Side-chain changes in a minibinder against a Bacillota TNT domain-containing protein

The target is a TNT domain-containing protein from Bacillota.

Target sequence: MKIPENIKKWNYPPSEELYKKYEDVYKNPKYYDQETGEIHWPPNDGFVSGTQKVETLHPGMKLDIYGNPTGSFLAPESDSFPSRALAPHSEQAPYYVYEVIADFEVTSGKIAPWFDQPGGGTQIIKYKPNGRTYSIEELIELEIIKQIKP

Starting binder: MIKFSDLTPEQQARVLRIRRFLIAFGEIDPGATPVIFEENGRLKFYFDKLAPGYDDPDFFFLPRRR

The predicted pose of the binder on its target:
């Protein structure tokens, strides 16, 4: 057991398994406030600057996410885990696959490196007109996507 | 001018569902009315009365007929 006392006191401390695997990330003030554990998210919503484009997704396309549907970030099914540049806790998060069931316009773009992960995959976000994002739950309620896995 | 009554039942249901949830999400005024139009061969819609804090509407596609 080697989780430092200051990290044990974080609001959402890592599991021993995650800390062992991602120690250098958790100890890095670039990614986590060392006093509170607050995550320092990448700038530009994680996009490589200039790669964002608006496109229309069509019924039948498959998208997935690591994490609860309160999140807003989707990716094409089967992008590798490191290509998503996710925070370490996402490795233990539930995994869902969704199918697009209505045409809708999204922003897609290349994922920048973060959390000592290479990035390079594709992320897909639907922005609201005020700049906030639609959550996956909201997209399900609007019947734009449906959960197909599990 | 495309009227709501001109839409198929499937299309009407989609407009009404999106209206219901955009009200619940706080994006449009509860009295908002759908504006239906054609763009690039596709039927689309938005709502004509936005909630405070929204300057522009969001746009949605209707399912194709047939």
């Amino acid at each position: 057991m080697k989780i430092p006392e200051n990290i044990k006191k974080w609001n959402y401390p890592p599991s021993e398994e995650l800390y062992k695997k991602y120690e250098d990330v958790y100890k890095n003030p670039k990614y986590y406030d060392q006093e509170t554990g607050e995550i320092h998210w990448p700038p530009n919503d994680g996009f490589v600057s200039g790669t964002q484009k608006v496109e229309t997704l069509h019924p039948g396309m498959k998208l997935d996410i690591y994490g609860n549907p309160t999140g807003s970030f989707l990716a094409p099914e089967s992008d590798s885990f490191p290509s998503r540049a996710l925070a370490p806790h996402s490795e233990q998060a539930p995994y869902y696959v969704y199918e697009v069931i209505a045409d809708f316009e999204v922003t897609s773009g290349k994922i920048a490196p973060w959390f000592d992960q290479p990035g390079g995959g594709t992320q897909i976000i639907k922005y609201k007109p005020n700049g906030r994002t639609y959550s996956i739950e909201e997209l399900i309620e609007l019947e734009i996507i449906k959960q197909i896995k599990p | 001018m495309i009227k709501f009554s001109d839409l198929t039942p499937e299309q009407q249901a989609r407009v009404l569902r999106i209206r219901r949830f955009l009200i619940a999400f706080g994006e449009i005024d509860p009295g908002a009315t759908p504006v239906i139009f054609e763009e690039n061969g596709r039927l689309k819609f938005y709502f004509d009365k936005l909630a405070p804090g929204y300057d522009d509407p969001d746009f949605f596609f209707l399912p194709r007929r047939r």

All structures and changes in binding described here are predictions, not measurements.

Mutant 1 applies E27Y/R42E/D56N/F60L to the starting binder, the first template. E27 makes a salt bridge to target K128 and a hydrogen bond to Y134, R42 pairs with target D103, and the binder's D56 and F60 only graze the surface. The modelled interface deteriorates sharply, and no reliable complex emerges. Removing both salt bridges may be responsible, though the changes cannot be separated.

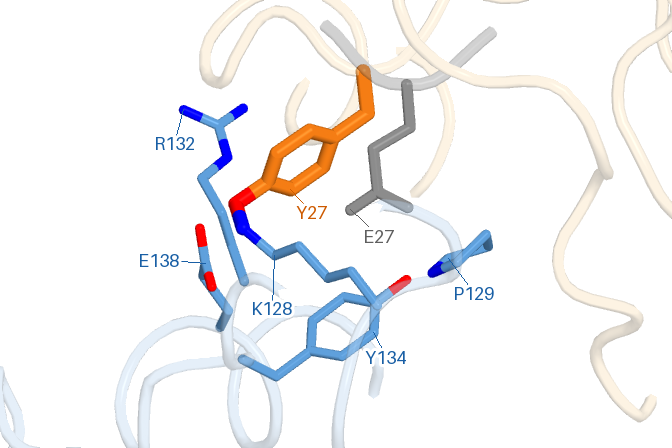
E27Y, with the old side chain gray, the new one orange, and target K128, P129, R132, Y134 and E138 blue. Only one of the repeated predictions is pictured each time, with dashes for its possible hydrogen bonds; some don't hold up in repeat predictions, and the text doesn't count them.

Mutant 2 is F61I, at a loop residue resting on target T56, D103 and F104. The predicted effect is negative. The binder's placement becomes uncertain, perhaps because isoleucine covers less of this patch than the ring does.

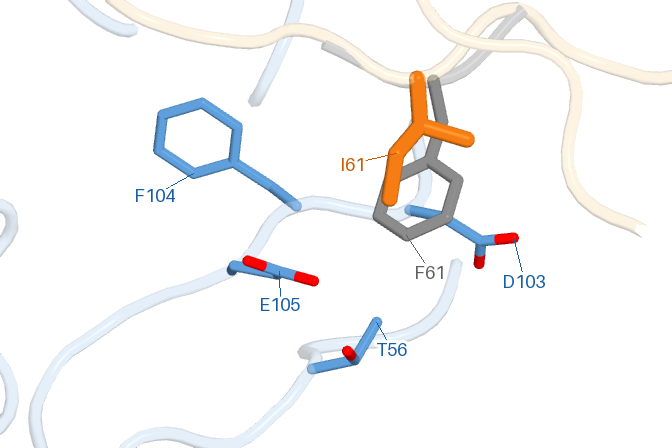
F61I beside target T56, D103, F104 and E105.

Mutant 3, F25L, alters a ring in the binder's first helix that lies against target Y134, E138 and L142. The modelled interface deteriorates badly, leaving no dependable structure to inspect. Leucine is still hydrophobic, so size or ring shape probably matters here.

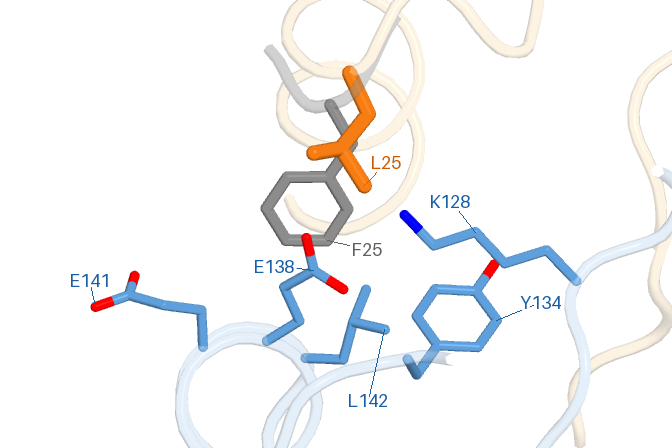
F25L with target Y134, E138, E141 and L142.

Mutant 4 is P57L, in a binder loop where the proline brushes target P129. The predicted effect is negative, and the binder is not docked convincingly. So faint a contact does not explain this; proline's rigid backbone may help shape the loop.

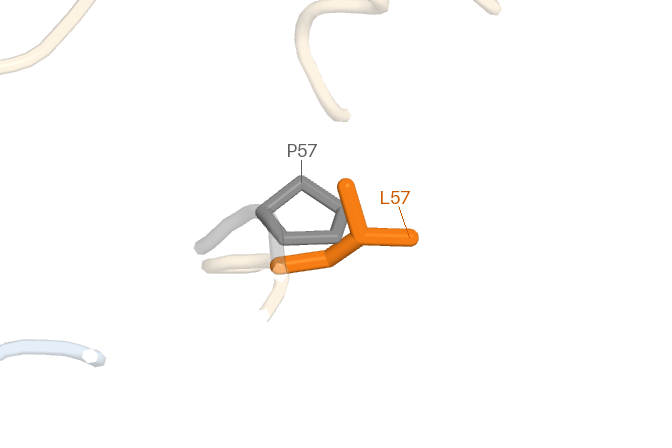
P57L, with no target residue near enough to draw.

Mutant 5, F25W, returns to the ring on target Y134, E138 and L142. The modelled interface improves, and this becomes the template. W25 covers target E138, E141 and L142, while the binder's F21 gains contact with L142 and its F61 with E105. The broader indole probably suits the leucine and the carbon stems of the glutamates, enough to offset losing the contacts of binder residues 25 and 27 with Y134 and R14's hydrogen bond to the target backbone.

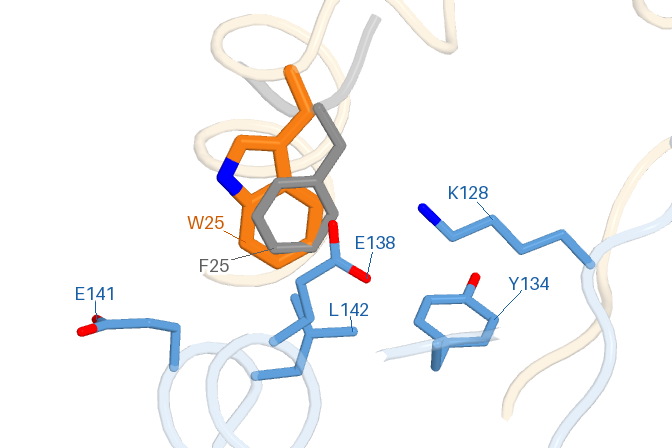
F25W with target Y134, E138, E141 and L142.

Mutant 6 combines F21V/W25Y/R42Q/D58F. F21 and W25 cover target E141 and L142, R42 pairs with target D103, and D58 makes a salt bridge to target K126 and a hydrogen bond to Y134. The predicted effect is strongly negative, with no trustworthy binding mode. Two hydrophobic side chains shrink and two charges vanish, and any of these could contribute.

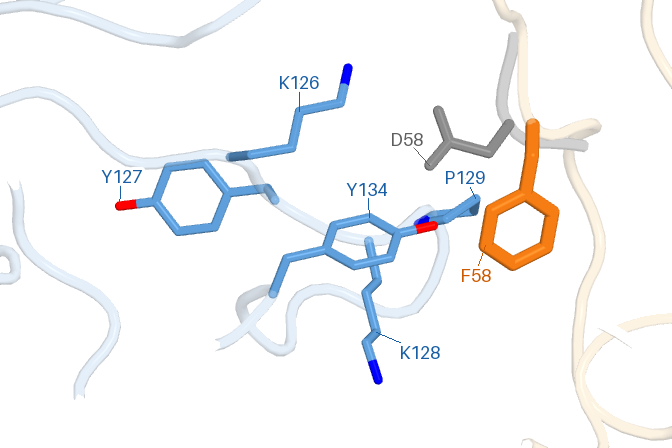
D58F near target K126, P129 and Y134.

Mutant 7 is E27D. The binder's glutamate pairs with target K128 but also lies near the like-charged E138. The modelled interface improves, so D27 joins W25 in the template. The aspartate keeps K128, adds a salt bridge to target R132 and no longer crowds E138. The shorter side chain seems to position the same charge better.

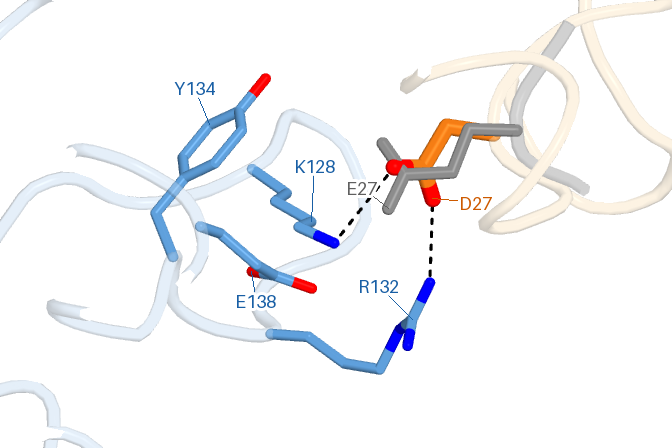
E27D among target K128, R132, Y134 and E138.

Mutant 8, S5D, changes a loop serine that has no persistent contact with the target. The predicted effect is neutral, and the template keeps serine. The aspartate finds no partner either, which probably explains the indifference.

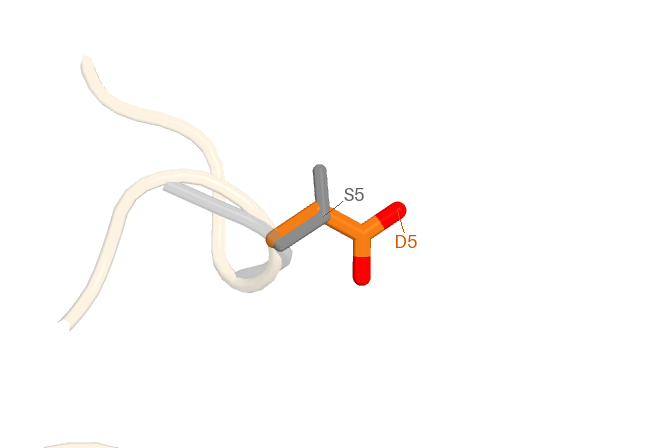
S5D, with no target residue within drawing range.

Mutant 9 is F21K, at the helix ring lying on target E141 and L142. The modelled interface deteriorates steeply. K21 touches both residues and forms a salt bridge with E141, but the binder's R17 loses its own salt bridge and backbone hydrogen bond to that glutamate. The lysine apparently takes over a neighbor's partner while putting charge where a nonpolar group fits better.

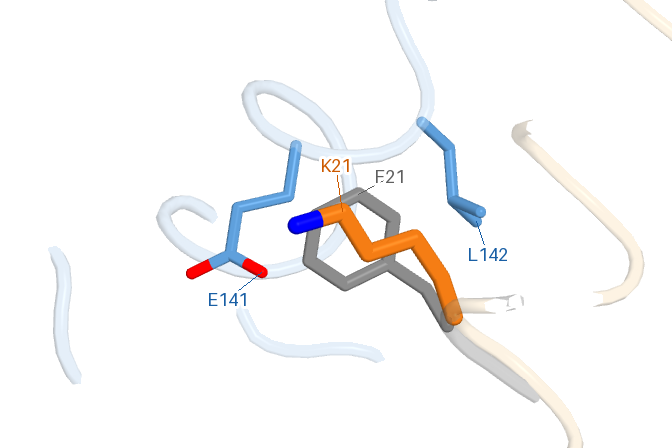
F21K against target E141 and L142.

Mutant 10, R14M, replaces a helix arginine that in this template only skims target A102, L142, E143 and I144. The predicted effect is negative. M14 just reaches A102, and the binder's R17 loses its salt bridge to target E141. The cost may be indirect, or may reflect less positive charge near an acidic surface.

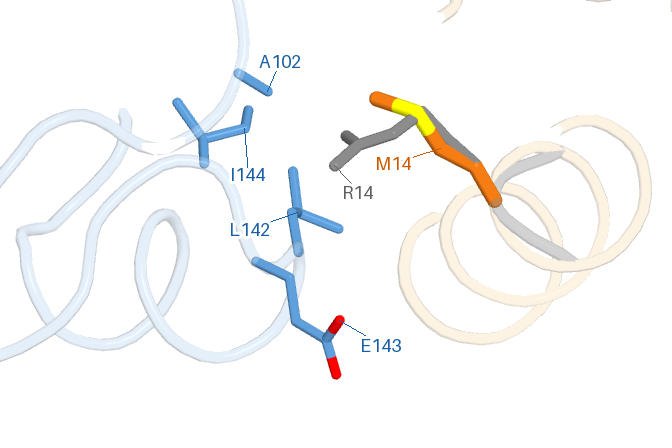
R14M near target A102, L142, E143 and I144.

Mutant 11 carries K3E/R17H/D56K/F61I. In the binder, K3 is free of the target, R17 forms salt bridges with target E141 and E143, D56 grazes target P129, and F61 spans target T56 and D103 to E105. The modelled interface improves, and all four changes enter the template. H17 gives up the salt bridges but keeps a hydrogen bond to the E141 backbone and nestles against target L142 and E143. K56 leans on P129, I61 retains D103 and F104, and E3 stays unengaged, while the binder's E39 comes near target E105, a like charge. No single change can be credited. F61I was unfavorable alone, so the others may compensate for it or alter its setting.

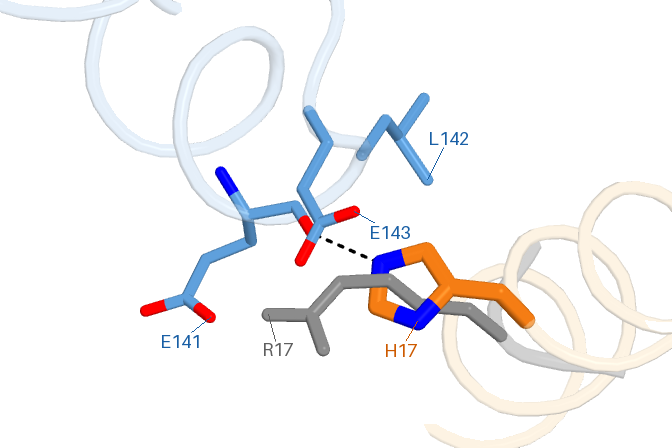
R17H beside target E141, L142 and E143.

Mutant 12 is F21L, again at the ring on target E141 and L142. The modelled interface is essentially unchanged, and F21 stays. Leucine makes the same contacts, suggesting that this position needs nonpolar bulk but not necessarily a ring.

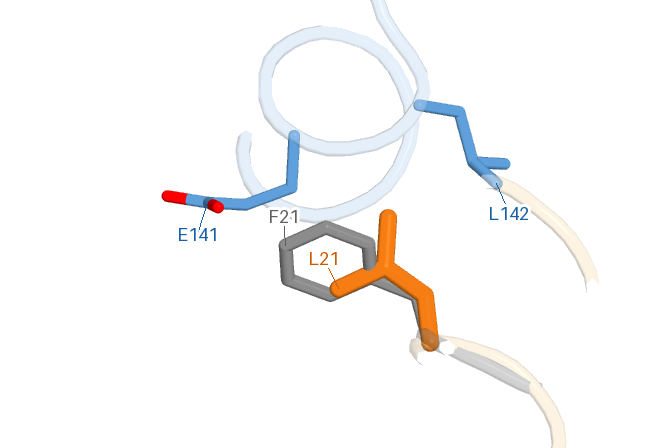
F21L against target E141 and L142.

Mutant 13 introduces D27Y/Y54F/K56V/P57T. D27 pairs with target K128 and R132; Y54 rests on target P129 and N130 and hydrogen-bonds to R132; the binder's K56 and P57 touch P129, the latter faintly. The predicted effect is heavily negative. Y27 hydrogen-bonds to K128 and E138 but cannot form salt bridges, F54 keeps only N130, and V56 and T57 contact P129 much as before. The binder's D58 also loses its salt bridge to target K126. The lost polar links probably outweigh some added packing elsewhere.

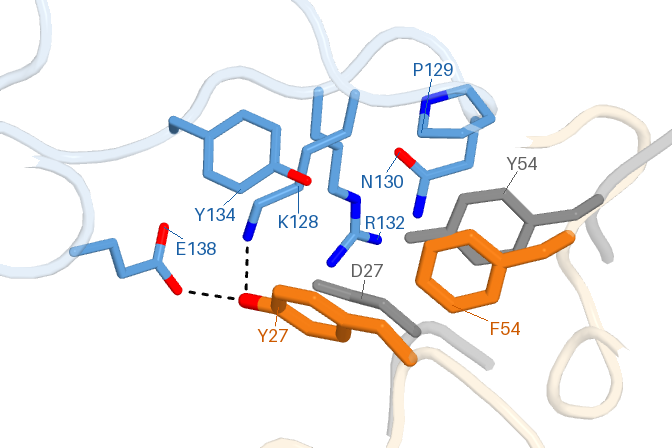
D27Y and Y54F with target K128, P129, N130, R132 and E138.

Mutant 14 is R14E/F21W/Y54L/P57Y. R14 now hydrogen-bonds to the backbone of target L142, F21 covers E141 and L142, Y54 engages P129, N130 and R132, and P57 brushes P129. Here the modelled interface deteriorates greatly. W21 keeps its packing and adds a hydrogen bond to the E141 backbone, and Y57 remains marginal, but E14 and L54 lose steady contact with the target. Those two losses are plausible causes, although neither is isolated.

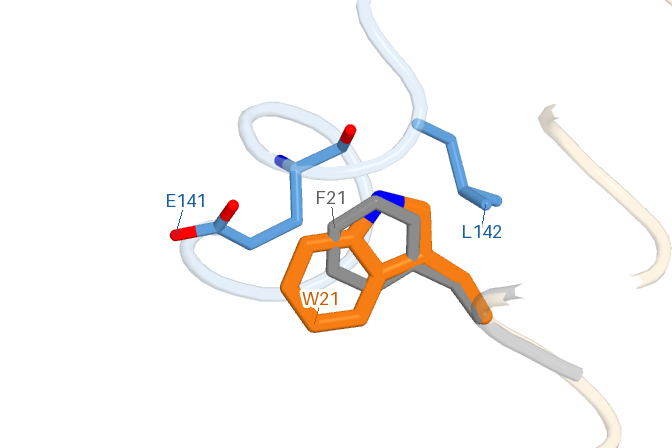
F21W against target E141 and L142.

Mutant 15, I61E, changes the loop residue sitting on target D103 and F104. A large negative effect is predicted. E61 loses F104 and places its carboxylate near target D103 and E105, so repulsion probably compounds the loss of hydrophobic contact.

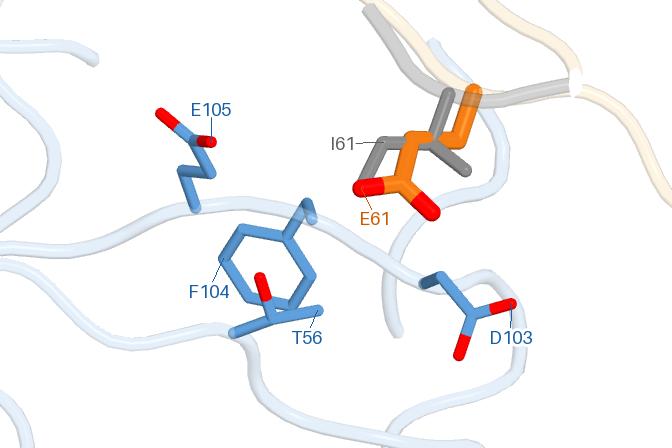
I61E beside target T56, D103, F104 and E105.

Mutant 16 combines H17R/D27Y/R42D/Y54F. H17 lies along target E141 to E143, D27 pairs with target K128 and R132, R42 with D103, and Y54 hydrogen-bonds to R132. The modelled interface deteriorates severely, and no credible complex is obtained. Arginine at 17 served in earlier templates, so likelier causes are the removal of both of R132's partners and an acid introduced opposite D103.

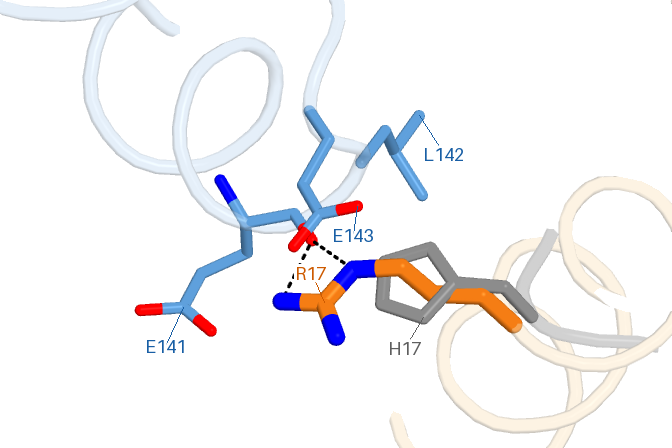
H17R beside target E141, L142 and E143.

The best design is mutant 11, which carries K3E/R17H/F25W/E27D/D56K/F61I relative to the start. Its interface is modelled with confidence, and its predicted binding is far better than the starting binder's.

Final binder: MIEFSDLTPEQQARVLHIRRFLIAWGDIDPGATPVIFEENGRLKFYFDKLAPGYDKPDFFILPRRR

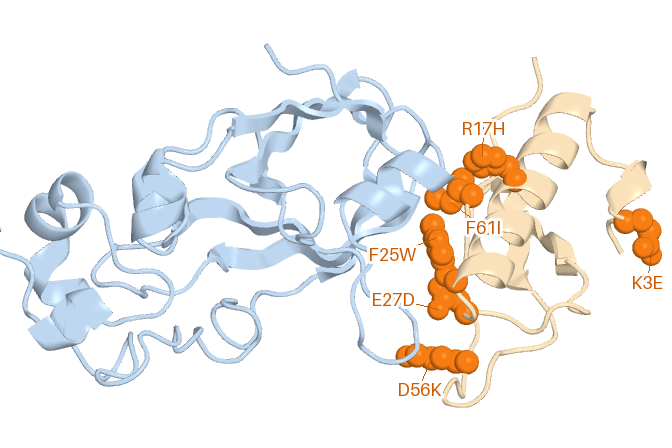
The final complex, with the target pale blue, the binder pale orange and the side chains that differ from the start as orange spheres.

The predictions favor a binder helix that covers target E138, E141 and L142 with hydrophobic side chains: tryptophan at 25, phenylalanine or leucine at 21, and I18 alongside. Binder R14 and H17 add hydrogen bonds to the target backbone. Leucine at 25, lysine at 21 and methionine at 14 are disfavored.

Around this core, the predictions favor matched charges. A short acid at binder position 27 meets target K128 and R132, and D58 meets K126. Binder R42 and K44 face target D103 and E105, with a hydrophobic residue, not an acid, at 61 against F104. In the binder loop by target P129, the best design keeps P57 and Y54, whose hydroxyl reaches R132. Removing the charges at 27, 42 or 58, or the tyrosine at 54, also looks best avoided, though that evidence comes only from combined changes.